# Tuning a minibinder against a YCII-related protein

The starting design is an 86-residue minibinder that lays two helices across a largely helical site on its target, a YCII-related domain-containing protein from Actinomycetes.

Target: MFHVLKSTYLQPPDIVNQTRPAHLEWLKGEVAAGRIVLAGRLEDETGAVLITGDISADEARAIVDDDPYTAAEVARYELTPFNGAFRAPGL

Starting design: SKEDEKRFEEIVEAFIKLFALARKLSNELHKATGKVYLKFFKKHKEEKVNLKKFLEKAKELEKAFEEGDKERARKVLEEMVEVLNQ

All structures and binding effects here are predicted by computation, not measured in a laboratory.

From the binder's first helix, Ile16 and Phe19 rest around target Ala22, while Arg23 forms a salt bridge with target Glu25. From its second, His30 hydrogen-bonds to the backbone of target Asp65, and Tyr37 and Phe41 meet target Gln18.

## K35N and F41S

Q: What do K35N and F41S do in the second helix?

A: They are predicted to weaken binding greatly. Binder Lys35 lies against target Glu73, and Phe41 against target Gln18. Shorter polar replacements may reach neither, though the model cannot place this design reliably.

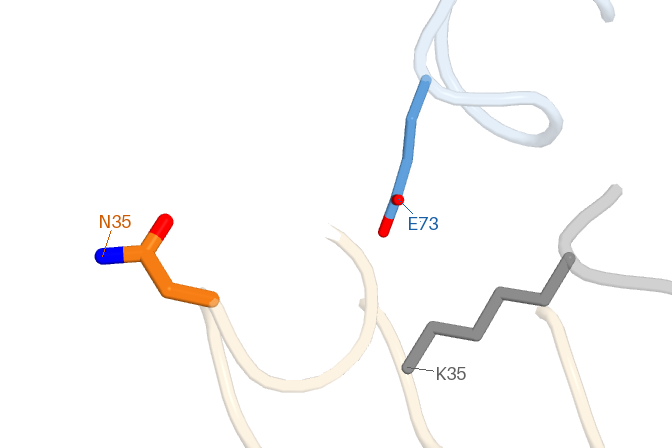
K35N overlaid on the earlier pose, with the old side chain gray, the new one orange and target Glu73 blue. Each close-up shows one of several predicted models, with close polar atoms joined by dashes; the text follows the consensus of the predictions, so the two can differ.

## K31G and F41I

Q: How does K31G fare with F41I?

A: The predicted loss is large, leaving no dependable pose. Binder Lys31 only grazes target Ala71, but glycine may loosen the helix. Isoleucine, branched near the backbone, may fit target Gln18 poorly.

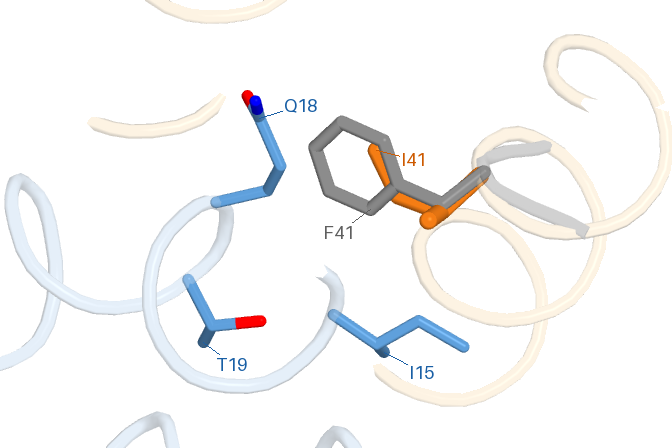
F41I on the earlier pose, beside target Ile15, Gln18 and Thr19.

## H30L and G34W

Q: What follows from H30L and G34W?

A: Binding is far less likely, by the model, and the new contacts are uncertain. Leucine cannot supply histidine's hydrogen bond to target Asp65. Binder Gly34 sits near target Ala71 and Ala72, where tryptophan may lack room.

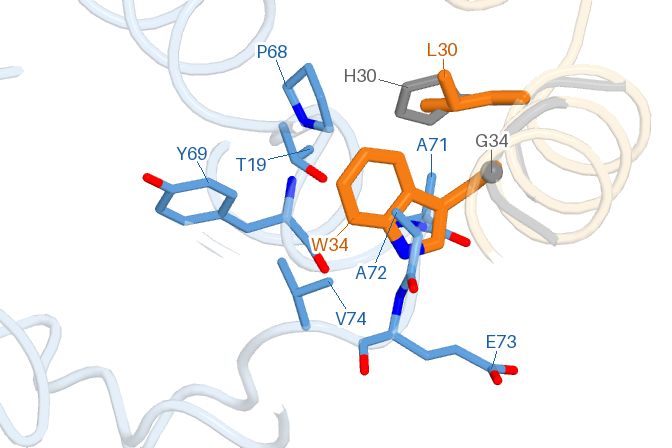
G34W and H30L on the earlier pose, near target Pro68, Ala71 and Ala72.

## F15H and F41K

Q: What if F15H and F41K replace two phenylalanines?

A: A large predicted loss results, with no settled placement. Binder Phe15 only brushes target Ala22, while Phe41 covers target Gln18. Polar replacements may cost hydrophobic packing at the interface or within the binder.

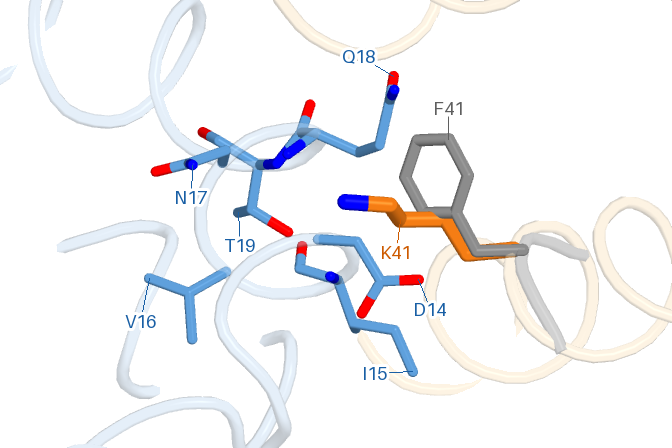
F41K on the earlier pose, facing target Asp14 through Thr19.

## I16Q and L38A

Q: How do I16Q and L38A affect binding?

A: The pair is predicted to weaken it sharply. Binder Ile16 nestles against target Pro21, Ala22 and Glu25, and Leu38 meets target Gln11. No trustworthy pose emerges, but polar glutamine and small alanine plausibly erode that packing.

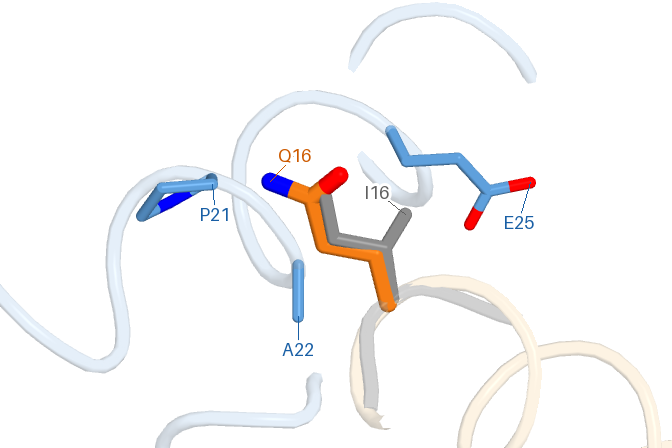
I16Q on the earlier pose, by target Pro21, Ala22 and Glu25.

## R23K and K42R

Q: What comes of the charge-preserving R23K and K42R?

A: The model finds binding much less likely and the pose unclear. Binder Arg23 pairs with target Glu25 and leans on Trp26 and Asp66; binder Lys42 touches target Ile15. Shape seems to matter beyond charge in at least one position.

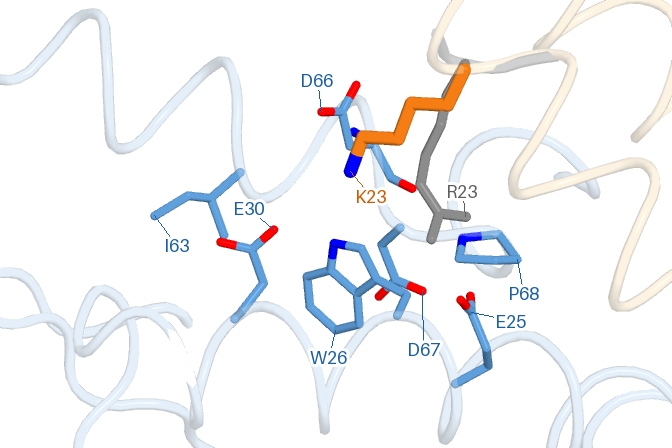
R23K on the earlier pose, among target Glu25, Trp26 and Asp66.

## E10R and I16V

Q: Where do E10R and I16V lead?

A: They bring a large predicted loss and no reliable pose. Binder Glu10 has no lasting target contact, and valine merely trims the side chain facing target Pro21, Ala22 and Glu25. The contacts do not explain this result.

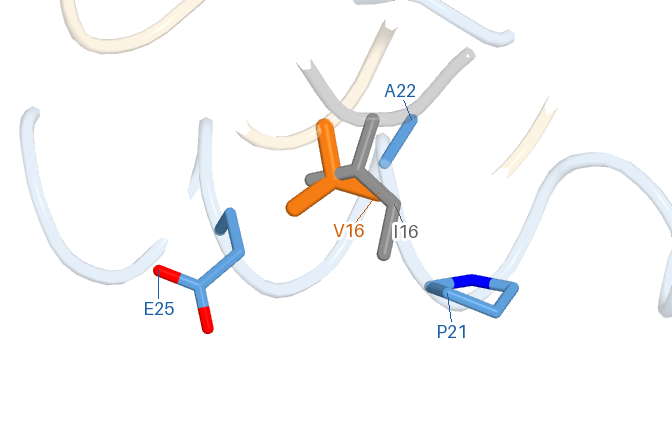
I16V beside target Pro21, Ala22 and Glu25.

## F19E and K35N

Q: What happens when F19E accompanies K35N?

A: Predicted binding weakens greatly, and the placement is uncertain. Binder Phe19 covers target Ala22, Pro68 and Ala71, a nonpolar patch that probably suits charged glutamate badly. Asparagine may also forfeit lysine's contact with target Glu73.

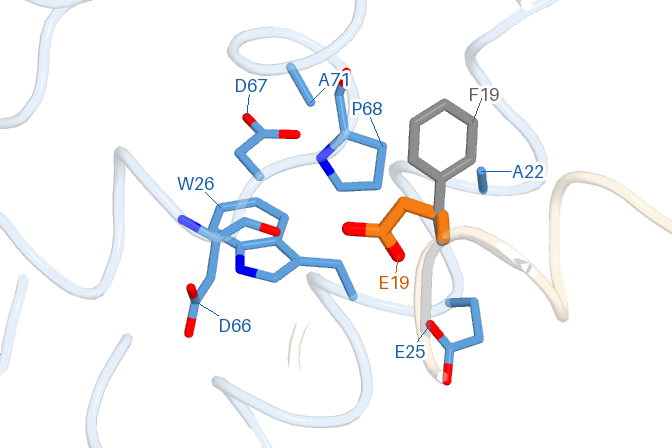
F19E on the earlier pose, near target Ala22, Pro68 and Ala71.

## H30M and F41N

Q: How does a design with H30M and F41N compare?

A: It is far less likely to bind, by the model, so the start remains the running best. Methionine cannot keep histidine's hydrogen bond to target Asp65, and asparagine offers target Gln18 less surface. Without a firm pose, both explanations are tentative.

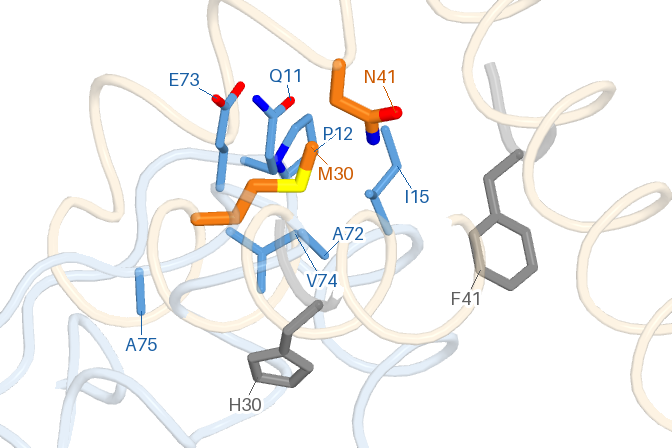
H30M and F41N on the earlier pose, with target Gln11, Ile15 and Ala72.

## I16V and N27R

Q: What does I16V do alongside N27R?

A: Together they are predicted to strengthen binding, and both enter the running best. Binder Val16 retains isoleucine's contacts. Where Asn27 only skims target Asp65, Arg27 lies against it and forms salt bridges with target Asp65 and Asp66. That charge pairing is a plausible reason, though neither substitution is tested alone.

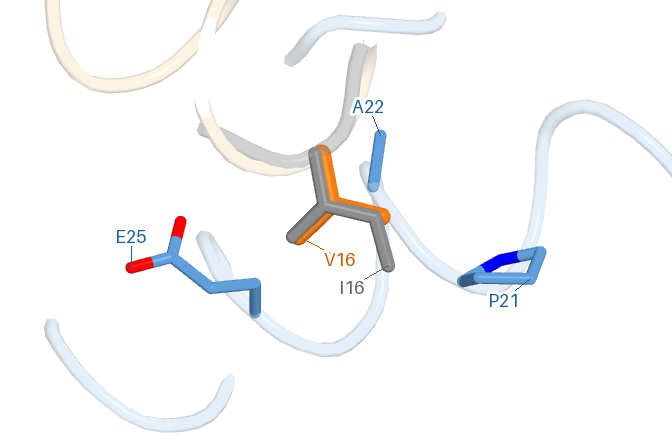
I16V with target Pro21, Ala22 and Glu25.

## F19I and A20V

Q: How does this running best respond to F19I and A20V?

A: It suffers a large predicted loss, with no clear pose. Isoleucine may not span target Ala22, Pro68 and Ala71 as the ring does. Binder Ala20 scarcely meets target Glu25, and valine is less comfortable in a helix.

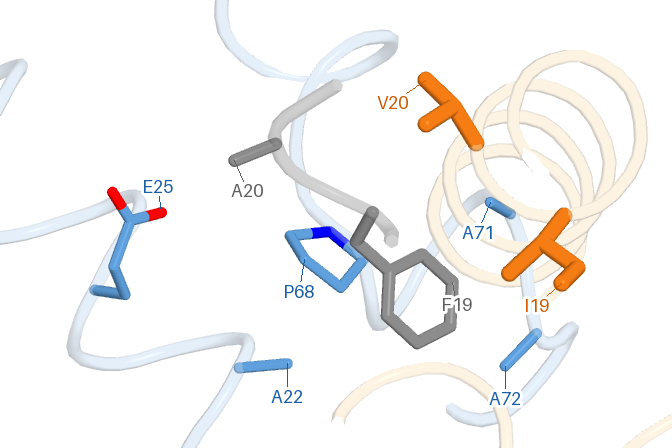
F19I and A20V on the earlier pose, by target Ala22, Glu25 and Pro68.

## R23Y and R27H

Q: What is the effect of R23Y with R27H?

A: Binding is predicted to weaken severely. The binder's arginines form salt bridges with target Glu25, Asp65 and Asp66. The new contacts are unresolved, but tyrosine and mostly neutral histidine probably complement these acids poorly.

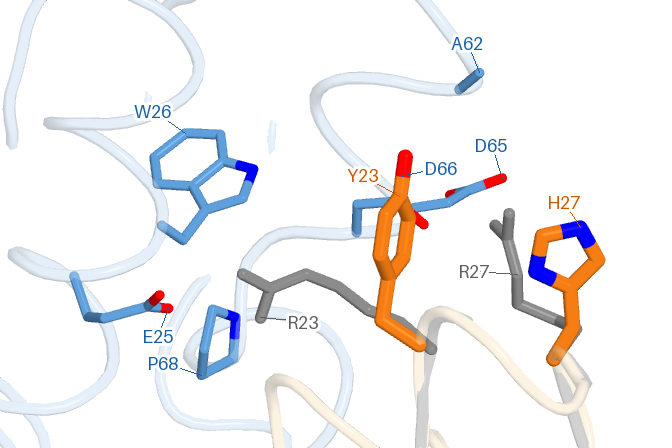
R23Y and R27H on the earlier pose, facing target Glu25, Asp65 and Asp66.

## V12I and H30I

Q: What do two isoleucines, V12I and H30I, bring?

A: The outcome is a predicted loss. Binder Ile12, like valine, hardly reaches the target. Ile30 keeps contact with target Asp66 but loses Ala71 and the Asp65 hydrogen bond, a possible cause. Binder Arg23 also leaves target Trp26, gaining salt bridges to target Glu30 and Asp66 but approaching the target's like-charged Arg35.

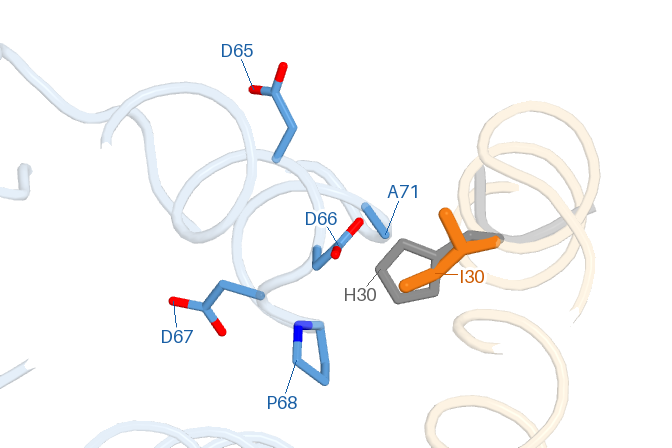
H30I beside target Asp65, Asp66 and Ala71.

## H30F and F41L

Q: How do H30F and F41L perform together?

A: They give a large predicted gain, and both are carried forward. Binder Phe30 gives up the hydrogen bond but spreads across target Asp66, Asp67, Pro68 and Ala71. Binder Leu41 keeps target Gln18 and adds Ile15. Elsewhere, binder Arg23 hydrogen-bonds to target Asp66's backbone and binder Tyr37 settles against target Gln18, although binder Phe19 loses target Ala71. Broader packing likely helps, but the credit cannot be divided.

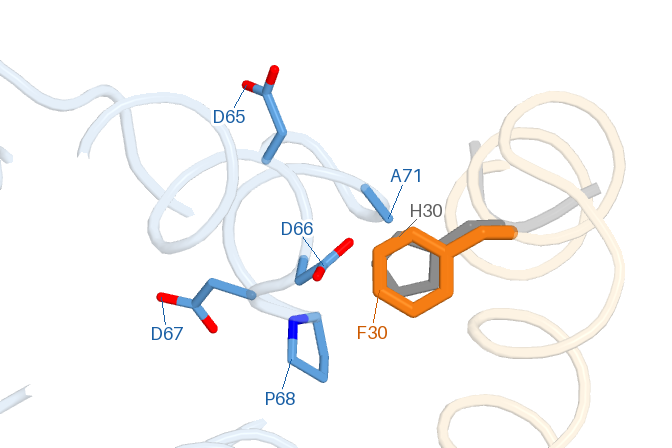
H30F against target Asp65 through Pro68 and Ala71.

## F8Q and F30K

Q: What changes with F8Q and F30K?

A: The design is much less likely to bind than the running best, by the model. Binder Gln8 only grazes target Gln18, where Phe8 rests, and Lys30 trades the ring's contacts for a faint touch on target Asp65. The binder shifts and its Val16 loses its packing, apparently outweighing new contacts from its Phe19 and Arg23.

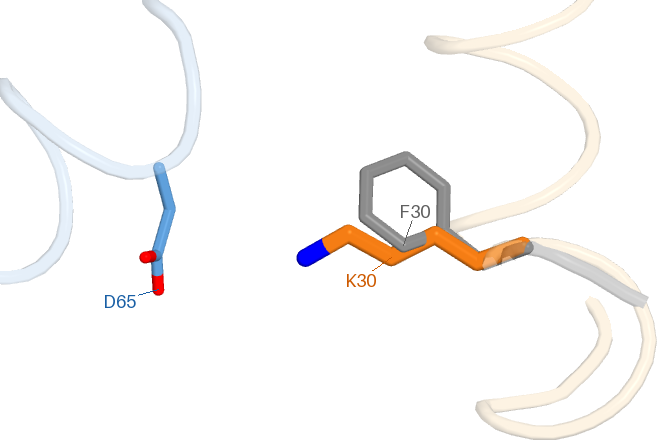
F30K near target Asp65, with the old binder overlaid on the new pose.

## R27K and F30Y

Q: What about the conservative pair R27K and F30Y?

A: The predicted loss is large. Unlike arginine, binder Lys27 fails to hold target Asp65. Binder Tyr30 gains a hydrogen bond to target Asp66's backbone but loses Asp67 and Pro68, suggesting that the bond cannot repay the lost packing.

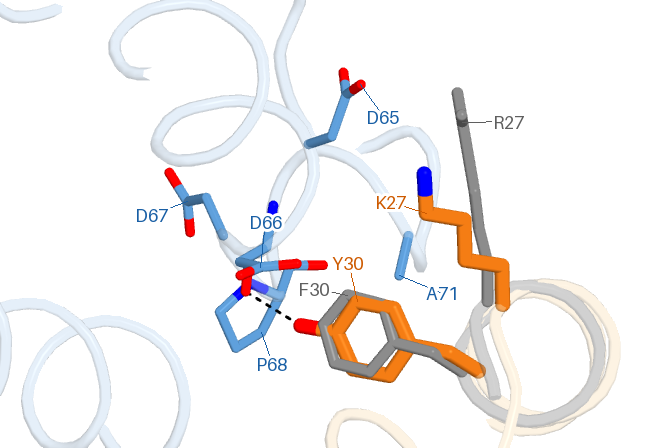
F30Y and R27K with target Asp65 through Pro68 and Ala71.

## The overall best and what this target wants

The best design carries I16V, N27R, H30F and F41L. It has a confidently modelled interface and is predicted to be far more likely to bind than the start.

Final design: SKEDEKRFEEIVEAFVKLFALARKLSRELFKATGKVYLKFLKKHKEEKVNLKKFLEKAKELEKAFEEGDKERARKVLEEMVEVLNQ

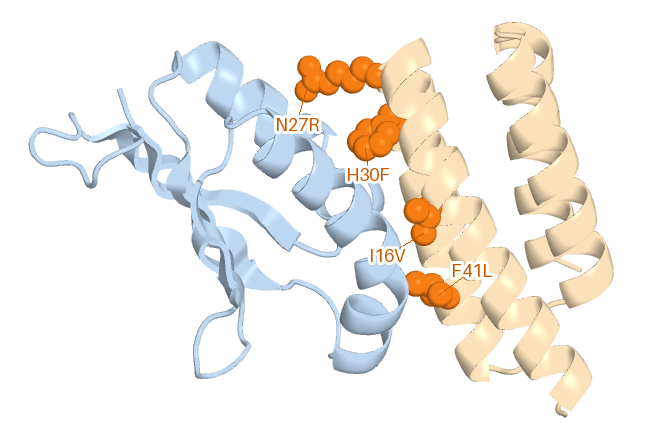
The final complex, with the target pale blue, the binder pale orange and the substituted side chains as orange spheres.

The predictions favor a hydrophobic core to the interface: binder Phe19 on target Ala22 and Pro68, Phe30 across the target's Asp66–Pro68 stretch and Ala71, and a compact nonpolar residue at 16 beside target Pro21. They also favor arginines facing the target's acids, with Arg23 salt-bridged to target Glu25 and Arg27 against target Asp65, although Arg27's salt bridges do not persist in the final model.

Around target Ile15 and Gln18, the favored binder supplies aromatic Phe8 and Tyr37, aliphatic Leu38 and Leu41, and the long chain of Lys42, while its Lys45 pairs with target Asp14.

Because the substitutions come in pairs, warnings about single positions are provisional. The predictions disfavor polar residues or isoleucine at binder position 41, replacing Phe19 or either arginine, and bulk at Gly34. Even close relatives, such as lysine for arginine or tyrosine for Phe30, appear to be poor stand-ins.